What a Nanobody Needs to Hold an SRPBCC Family Protein: Worked Questions

The target is an SRPBCC family protein from a hydrothermal vent metagenome.
Target sequence: MKIHTAVGQYNASPDVLFSLLSKEENLPKWASNFCTSIEQREDHYFITTTSGQELCFKIEANAETGTIDMAVGTSKDRMWSGPHRVASDNLGGSLFIFTHIQSPGQTNEEFDMGCKGLAEEFEVIRSLVD
Starting nanobody, numbered sequentially from its first residue: QVQLVESGGGLAQAGGSLRLSCAASGRNVGGYTMAWFRQPPGKEREFVAAGTGRGGSTYYADSVKGRFTISRDNAKNTVYLQMNSLKPEDTAVYYCAARDYVPLIPPDLLGYWGQGTQVTVSS

Structure prediction before any mutation:
């Protein structure tokens, strides 16, 4: 099982970056290799993936700590959560710390492709906040 | 639902070529990462090649890089693997797969596999 922690550095303040990344409705604006749309149904969110599949999605965020847990699943009762964080770079800018975890049955090559796709999404985030 | 059917396998001599096809039905697979895997005799299934739907990036296992080429024809909903300079160690059952690009979720819960096609390379 491989684990990769990616870090994006931004000129935007931590508050600005957190405000973008902590809200489910913003996901399609930056996660372009992951989803094309998101819809709220009552108290739950559903995404359409780039392949056209529908999945459950949820963000649990804490502005005090900058933590952002992003969960995706096949149903509300079967979700996988990723641990992420927005932090200060101590220079007036911000960091997005995203941990990518290899899933069961995912090959090392597929995992590496996913890490490359995430790096592209980090540049989309830059275009939105910087 | 997506169904994937491989064809074009068979017997080849070392140094020869084969072209595998993977015909998709049920819906268009242009948004999927399309991949080829193979299972050599007595070994686990291993990655061969993939092409992303977005951006059109391609990826190859080191053992096939420079010899195999993945391509797709979206109008025919079909993915190809051109296999050149074949070696006896390329002998395997070759599988086409459609992979959804979703972090954390086991890909077999979201993707599709073909039934496989045998490739045998004699020395």
């Amino acid at each position: 099982m491989k684990i990769h922690t990616a870090v994006g550095q931004y000129n935007a303040s931590p508050d600005v970056l957190f405000s973008l990344l902590s809200k489910e409705e913003n996901l399609p604006k930056w996660a372009s290799n992951f989803c094309t749309s998101i819809e709220q149904r009552e108290d739950h969110y559903f995404i359409t993936t780039t392949s056209g599949q529908e999945l459950c999605f949820k963000i649990e965020a804490n502005a005090e700590t900058g933590t952002i847990d992003m969960a995706v699943g096949t149903s509300k009762d079967r979700m996988w959560s990723g641990p992420h964080r927005v932090a200060s770079d101590n220079l007036g800018g911000s960091l997005f710390i995203f941990t990518h975890i290899q899933s069961p049955g995912q090959t090392n090559e597929e995992f590496d492709m996913g890490c490359k796709g995430l790096a592209e999404e980090f540049e989309v985030i830059r275009s939105l906040v910087d | 639902q997506v169904q994937l059917v491989e064809s074009g396998g068979g017997l080849a001599q070392a140094g020869g070529s084969l072209r595998l096809s993977c015909a998709a039905s049920g819906r268009n697979v242009g948004g999927y990462t399309m991949a080829w895997f193979r299972q050599p005799p007595g070994k686990e299934r291993e990655f061969v090649a993939a092409g992303t739907g977005r951006g059109g990036s391609t990826y190859y296992a080191d053992s096939v890089k420079g010899r195999f080429t993945i391509s797709r024809d979206n109008a025919k909903n079909t993915v190809y693997l051109q296999m050149n300079s074949l070696k006896p160690e390329d002998t395997a059952v070759y599988y086409c797969a459609a992979r959804d690009y979703v972090p954390l979720i086991p890909p077999d819960l979201l993707g599709y596999w073909g039934q496989g096609t045998q490739v045998t390379v004699s020395s």
Every structure and binding outcome described here is computed from structure; none has been measured.

Q: Following Asp100Ser, in the third binding loop (CDR3), how does the binder compare with the running best, here the starting nanobody, in its binding to the target?
A: It is predicted to bind worse, so Asp100 stays. In the running best, the binder's Asp100 hydrogen-bonds to the target's Thr49, Ser51 and Gln53 and rests against Thr49. Ser100 only grazes Thr49, Thr50 and Ser51. Elsewhere, the binder's Arg27 loses its hydrogen bond to the backbone of Ser51, and Arg54 its contact with Thr50, while Tyr101 gains one with Gln106. A likely reason is that serine, shorter and uncharged, is a poorer partner for this polar strand.

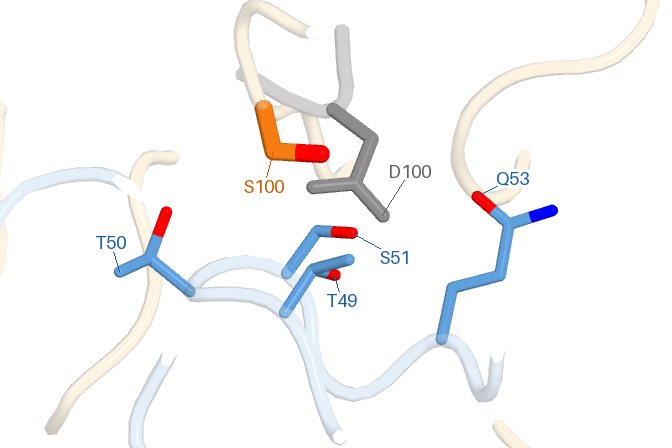
Close-up of Asp100Ser, with the old side chain gray, the new one orange, and the target's Thr49, Thr50, Ser51 and Gln53 blue. Throughout, dashed lines are the polar contacts of just the one model drawn; the text counts only contacts that most of the models share.

Q: Should I expect Tyr32Phe, in the first binding loop (CDR1), to leave binding to the target intact, or change it?
A: Change it, for the better, according to the prediction. Phe32 is carried forward. Tyr32 lies against the target's Ser51, and so does Phe32. The change removes only a hydroxyl, which has no hydrogen bond to the target in the model, so perhaps little is given up. Why binding should improve is not visible in the contacts.

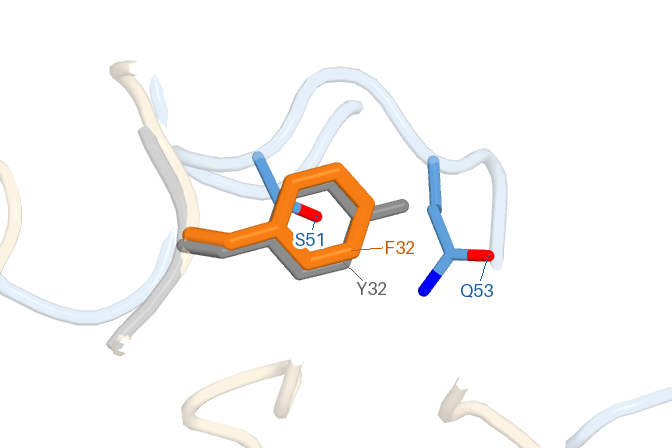
Close-up of Tyr32Phe, with the target's Ser51 and Gln53.

Q: Would Phe32Thr, a second change at the same CDR1 position, likely compromise the hold of the binder on the target?
A: Unlikely; the hold is predicted to tighten, and Thr32 replaces Phe32 in the running best. Phe32 offers only a ring against Ser51. Thr32 touches both Thr50 and Ser51, and its side chain hydrogen-bonds to the backbone of Thr50. Nearby, the binder's Arg27 gains hydrogen bonds to Thr36 and to the backbone of Thr49 and Thr50. There are losses too: Phe37 and Phe47 leave Thr107, and Asp100 no longer bonds to Gln53. The probable logic is polarity, since a small side chain with a hydroxyl suits this polar stretch better than a greasy ring.

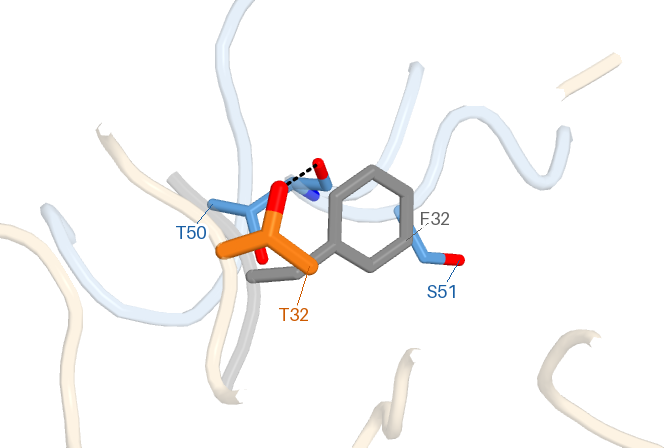
Close-up of Phe32Thr, the old binder laid onto the new pose, with the target's Thr50 and Ser51.

Q: Following Arg99Gly, in CDR3, how does the binder compare with the running best in its binding to the target?
A: It is predicted to bind far worse, and Arg99 stays. The binder's Arg99 forms a salt bridge with the target's Glu110, pairing positive charge with negative. Glycine has no side chain to offer in its place, and the model no longer settles on a placement that can be trusted. The lost charge pair is the likeliest cause, though without a dependable pose the new contacts cannot be read.

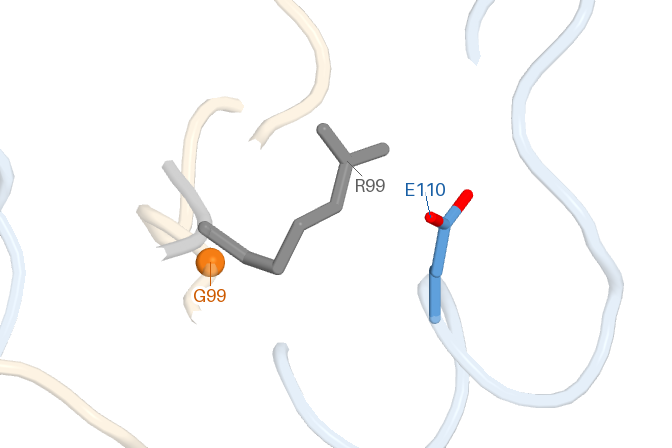
Close-up of Arg99Gly, with the target's Glu110.

Q: Should I expect Val102Leu, in CDR3, to leave binding to the target intact, or change it?
A: Change it, for the worse, by prediction, so Val102 is kept. Val102 sits against the target's Phe34 and Val72, and its backbone hydrogen-bonds to Ser103. Leu102 keeps only Phe34. The binder's Phe47 also leaves Glu110, Tyr101 loses its hydrogen bond to Glu110, and Leu104 its backbone bond to Ser103. Both side chains are greasy, so size is the likelier problem: the longer leucine seems to fit this spot less well.

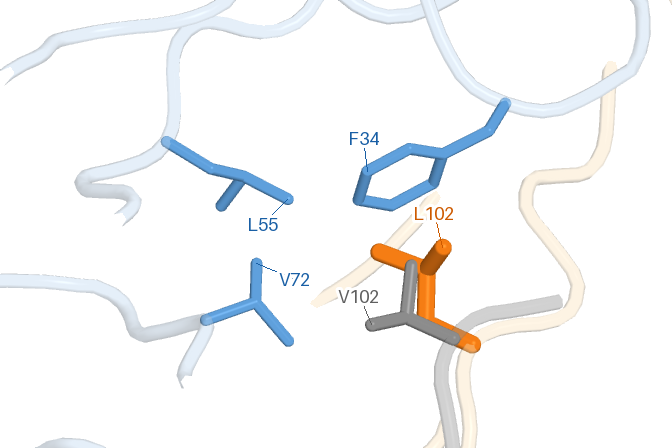
Close-up of Val102Leu, with the target's Phe34, Leu55 and Val72.

Q: Would Gly111Ser, near the end of CDR3, likely compromise the hold of the binder on the target?
A: Yes, the prediction is for weaker binding, and Gly111 stays. Gly111 gives a backbone hydrogen bond to the target's Gln53; Ser111 merely brushes that residue. The binder's Thr52 also leaves Asn33 and Met113, and Tyr101 trades Gly114 for Gln106. Glycine is the smallest residue, and even serine's modest side chain may disturb the close approach of the backbone here.

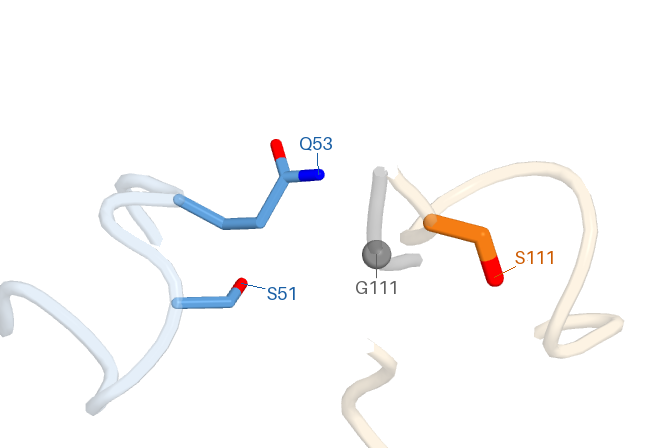
Close-up of Gly111Ser, with the target's Ser51 and Gln53.

Q: Following Gly53Ser, in the second binding loop (CDR2), how does the binder compare with the running best in its binding to the target?
A: It is predicted to bind far worse, so Gly53 remains. Gly53 itself only skims the target's Asn33, and Ser53 has no lasting contact. The larger differences lie elsewhere: the binder's Arg27 loses its hydrogen bonds to Thr36 and to the backbone of Thr49 and Thr50. Phe47 gains contact with Thr107 and Met113, and Asp100 a hydrogen bond to Thr50. Perhaps the added side chain alters how the loop settles, but the contacts do not prove it.

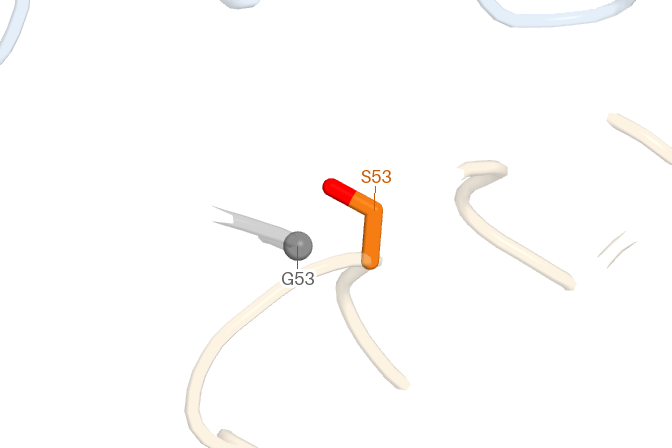
Close-up of Gly53Ser, where no target residue is close enough to be drawn.

Q: Should I expect Thr58Glu, in CDR2, to leave binding to the target intact, or change it?
A: Change it, and much for the worse, the prediction says. Thr58 stays. It lies at the edge of contact with the target's Met113 and Lys116, while Glu58 reaches neither in any steady way. The binder's Arg27 loses its hydrogen bond to Thr36, and Thr52 its contacts with Asn33 and Met113. Glutamate could in principle attract Lys116, but no such pairing appears. The target's nearby acids, Glu109, Glu110 and Asp112, may make a new negative charge unwelcome.

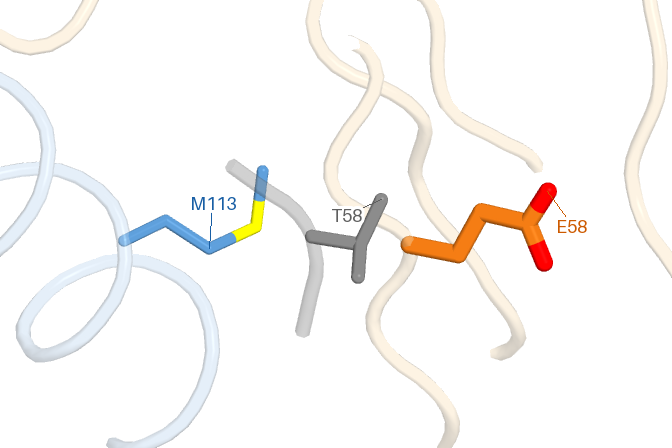
Close-up of Thr58Glu, with the target's Met113.

Q: Would Gly31Asp, in CDR1, likely compromise the hold of the binder on the target?
A: Unlikely; the hold is predicted to stay about the same. With no gain to claim, the running best keeps Gly31. Gly31 lies lightly near the target's Ser32 and Thr50, and Asp31 does the same, reaching Asn33 as well. The new charge finds no firm partner, which fits a mutant that changes little.

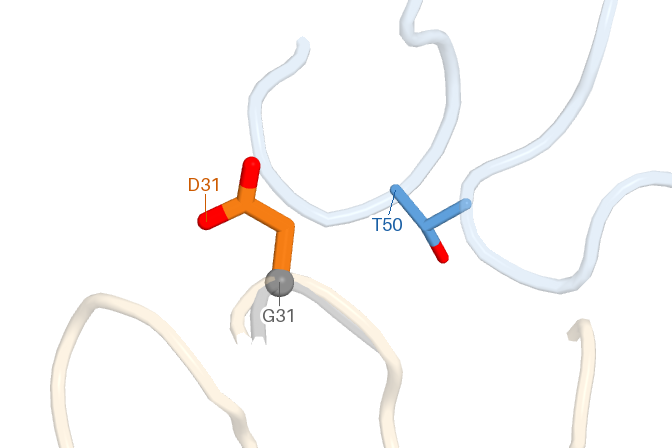
Close-up of Gly31Asp, with the target's Thr50.

Q: Following Tyr101Phe, in CDR3, how does the binder compare with the running best in its binding to the target?
A: Worse, by prediction, and Tyr101 stays. Tyr101 hydrogen-bonds to the target's Glu110 and lies against Glu110, Met113 and Gly114. Phe101 keeps all of that surface contact but loses the hydrogen bond. Leu104's backbone pairing with Ile101 and Leu110's contact with Gln53 also disappear. Since the ring stays in place, the missing hydroxyl is the natural suspect.

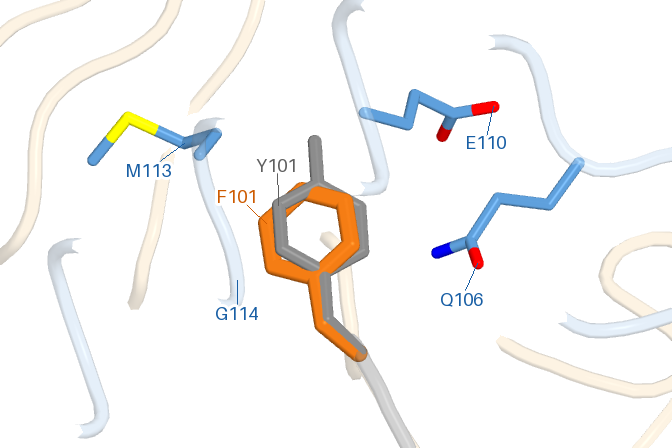
Close-up of Tyr101Phe, with the target's Gln106, Glu110, Met113 and Gly114.

Q: Should I expect Ile105Leu, in CDR3, to leave binding to the target intact, or change it?
A: Leave it roughly intact, as predicted; the running best keeps Ile105. Ile105 rests against the target's Leu55, Val72, Gly73 and Trp80, with a backbone hydrogen bond to Ser103. Leu105 keeps everything but Val72, while the binder's Leu110 leaves Gln53. The two side chains are equally greasy and alike in size, which probably explains the near tie.

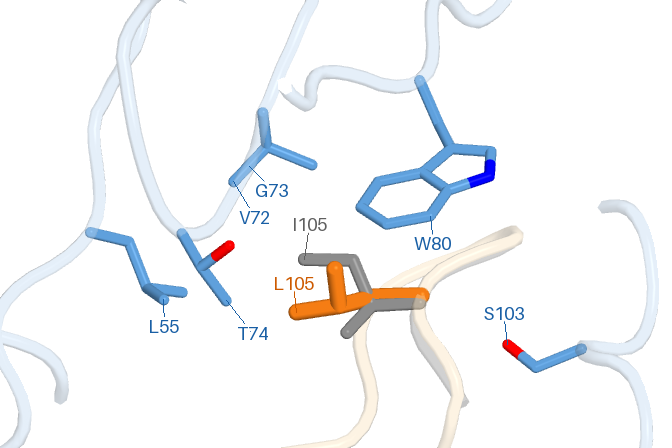
Close-up of Ile105Leu, with the target's Leu55, Val72, Gly73, Thr74, Trp80 and Ser103.

Q: Would Gly111Lys, a second change tried at this CDR3 position, likely compromise the hold of the binder on the target?
A: Yes, and severely, according to the prediction, so Gly111 stays. As in the serine mutant, the backbone hydrogen bond to the target's Gln53 is lost, leaving a light touch. The binder's Phe47 leaves Glu110, Thr52 leaves Asn33, and Tyr101 loses its hydrogen bond to Glu110. Gains by Arg99 against Glu110, and by Asp100 with Thr50 and Ser51, do not make up for this. Lysine is much bulkier than glycine, and crowding is again the likely trouble.

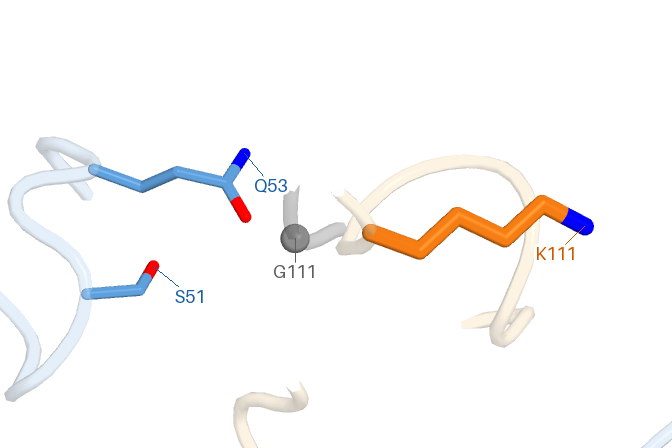
Close-up of Gly111Lys, with the target's Ser51 and Gln53.

Q: Following Gly55Ala, in CDR2, how does the binder compare with the running best in its binding to the target?
A: It is predicted to bind far worse, and Gly55 is kept. Gly55 just reaches the target's Glu120; Ala55 has no steady contact. The binder's Arg27 loses its hydrogen bonds to Thr36 and to the backbone of Thr49 and Thr50, while Phe47 gains Thr107 and Asp100 bonds to Thr50. One methyl group is a small addition, so the loop may depend on glycine's freedom, though the contacts do not settle it.

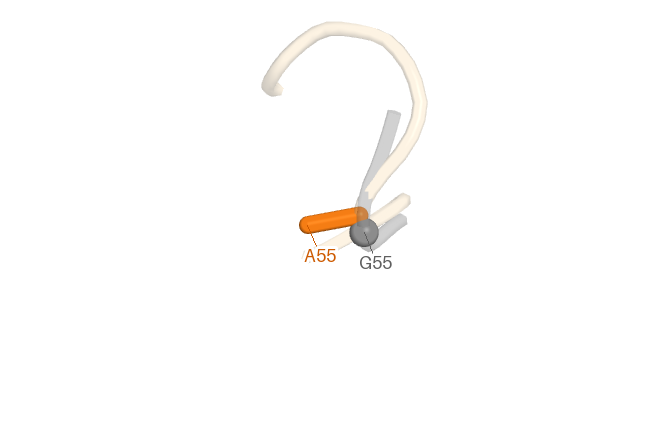
Close-up of Gly55Ala, the old binder laid onto the new pose, where no target residue is close enough to be drawn.

Q: Should I expect Thr33Ala, in CDR1, to leave binding to the target intact, or change it?
A: Change it, strongly for the worse, in the prediction. Thr33 stays. It lightly meets the target's Asn33, Thr50 and Met113, and Ala33 keeps only Thr50. The binder's Arg27 loses its hydrogen bond to Thr36, Thr52 leaves Asn33 and Leu110 leaves Gln53, while Ser57 gains Lys116. Alanine is smaller and lacks the hydroxyl, which may explain the thinner contact, but hardly so large a drop.

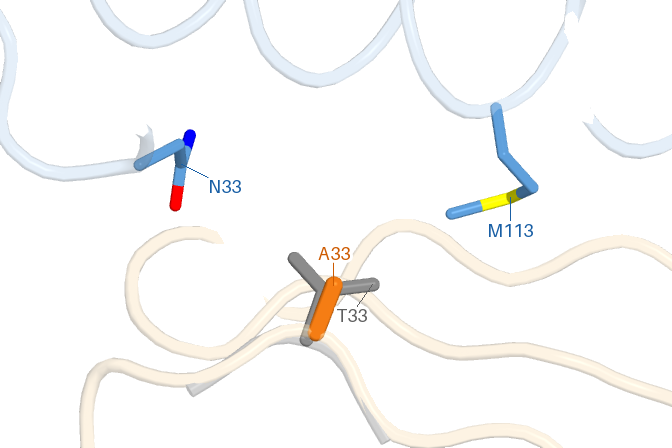
Close-up of Thr33Ala, with the target's Asn33 and Met113.

Q: Would Gly55Leu, in CDR2, likely compromise the hold of the binder on the target?
A: Yes, with much weaker binding predicted; Gly55 stays. Unlike alanine, Leu55 does gain contact, lying against the target's Glu120. Yet the binder's Thr52 loses its hydrogen bond to Glu120 and its contacts with Asn33 and Met113, while Phe47 gains Thr107. A greasy side chain is a poor match for a charged glutamate, and here it seems to come at the cost of a polar partner.

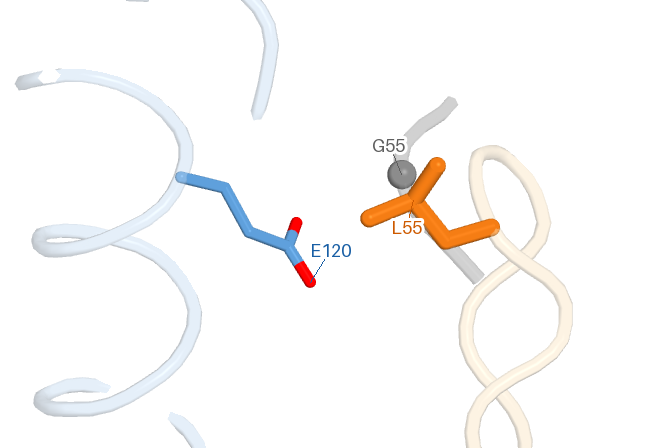
Close-up of Gly55Leu, with the target's Glu120.

Q: Following Leu104Gly, in CDR3, how does the binder compare with the running best in its binding to the target?
A: It binds worse in the prediction, so Leu104 remains. Leu104 rests against the target's Trp80 and Ile101, pairs with Ile101 backbone to backbone, and makes a backbone hydrogen bond to Ser103. Gly104 keeps backbone bonds, to Trp80 and Ser103, but has no side chain to cover the greasy surface. Leu110 also leaves Gln53, and Tyr112 gains Gly52. Lost greasy contact is the probable cause.

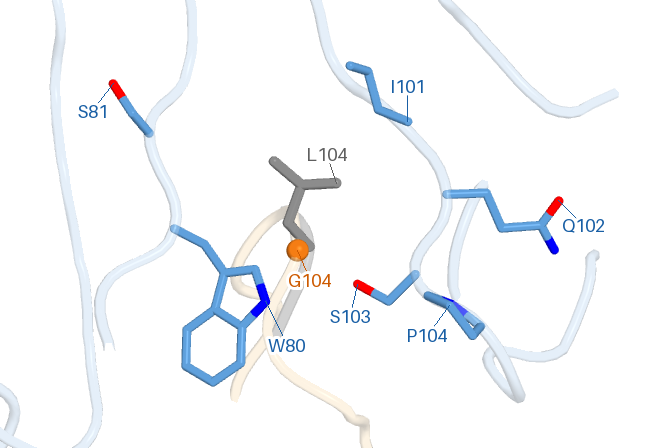
Close-up of Leu104Gly, with the target's Trp80, Ser81, Ile101, Gln102, Ser103 and Pro104.

Q: Should I expect Gly51Ser, in CDR2, to leave binding to the target intact, or change it?
A: Change it, for the worse, as modelled, and Gly51 stays. Gly51 comes only just within reach of the target's Met113, and Ser51 of the binder makes no steady contact. The binder's Arg27 again loses its hydrogen bonds to Thr36 and to the backbone of Thr49 and Thr50, while Phe47 gains Thr107 and Met113. The added side chain may unsettle the loop, but that is a guess.

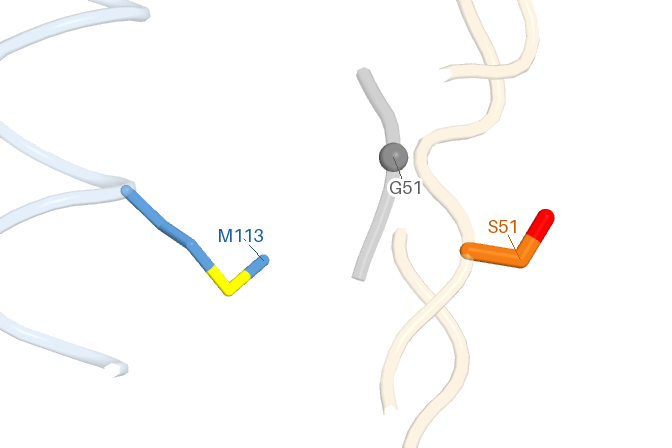
Close-up of Gly51Ser, with the target's Met113.

Q: Would Ala98Asn, at the start of CDR3, likely compromise the hold of the binder on the target?
A: Yes, the hold is predicted to become far weaker, and Ala98 stays. Ala98 scarcely meets the target's Ser51, whereas Asn98 lies against it. Other gains are Phe47 on Thr107 and hydrogen bonds from Arg54 to Ser32 and Asp100 to Thr50. Against them, Arg27 loses its bonds to Thr36 and the Thr49 backbone, and Thr32 its bond to the Thr50 backbone. The larger asparagine probably crowds its neighbors.

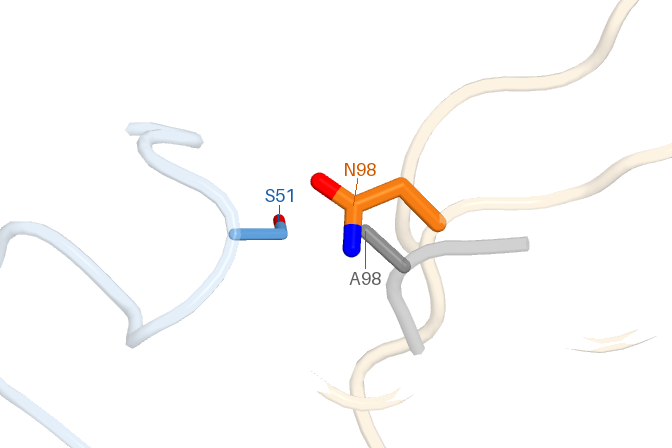
Close-up of Ala98Asn, with the target's Ser51.

The overall best is therefore the starting nanobody with threonine at position 32, predicted to bind far better than the start.
Final sequence: QVQLVESGGGLAQAGGSLRLSCAASGRNVGGTTMAWFRQPPGKEREFVAAGTGRGGSTYYADSVKGRFTISRDNAKNTVYLQMNSLKPEDTAVYYCAARDYVPLIPPDLLGYWGQGTQVTVSS

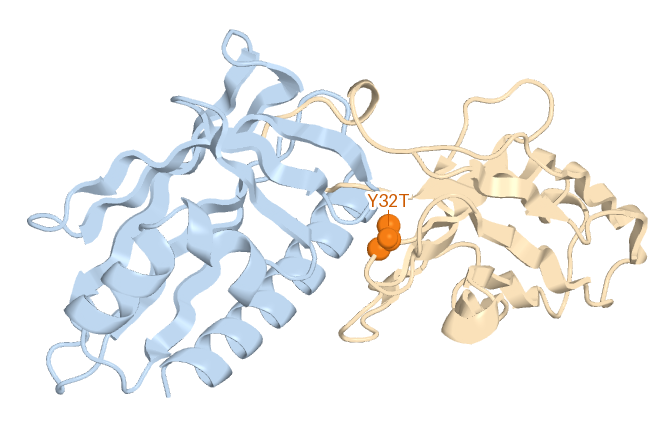
The whole final complex, target pale blue and binder pale orange, with the side chain that differs from the start as orange spheres.

What does this target want from a binder? At position 32, the predictions favor a small polar side chain against the target's Thr50 and Ser51: phenylalanine improves on tyrosine, and threonine improves on phenylalanine. Position 100 favors an acid facing Thr49 and Ser51. Near the target's Glu110, the predictions favor a positive charge at 99 and a tyrosine, hydroxyl included, at 101.

The greasy patch around Phe34, Val72, Trp80 and Ile101 favors valine at 102 and leucine at 104. Position 105 accepts isoleucine or leucine about equally, and position 31 tolerates aspartate without reward.

What to avoid is mostly added bulk where the binder is small. Glycine is favored at 51, 53, 55 and 111 over every replacement tried, and alanine at 98 over asparagine. Threonine is favored at 33 over alanine and at 58 over glutamate. New contact alone is no guide, since Gly55Leu and Ala98Asn both gain some and are still predicted to be far worse. Several weaker mutants also lose hydrogen bonds made by Arg27, which makes that residue worth protecting, although it was never changed itself and its share in those outcomes remains uncertain.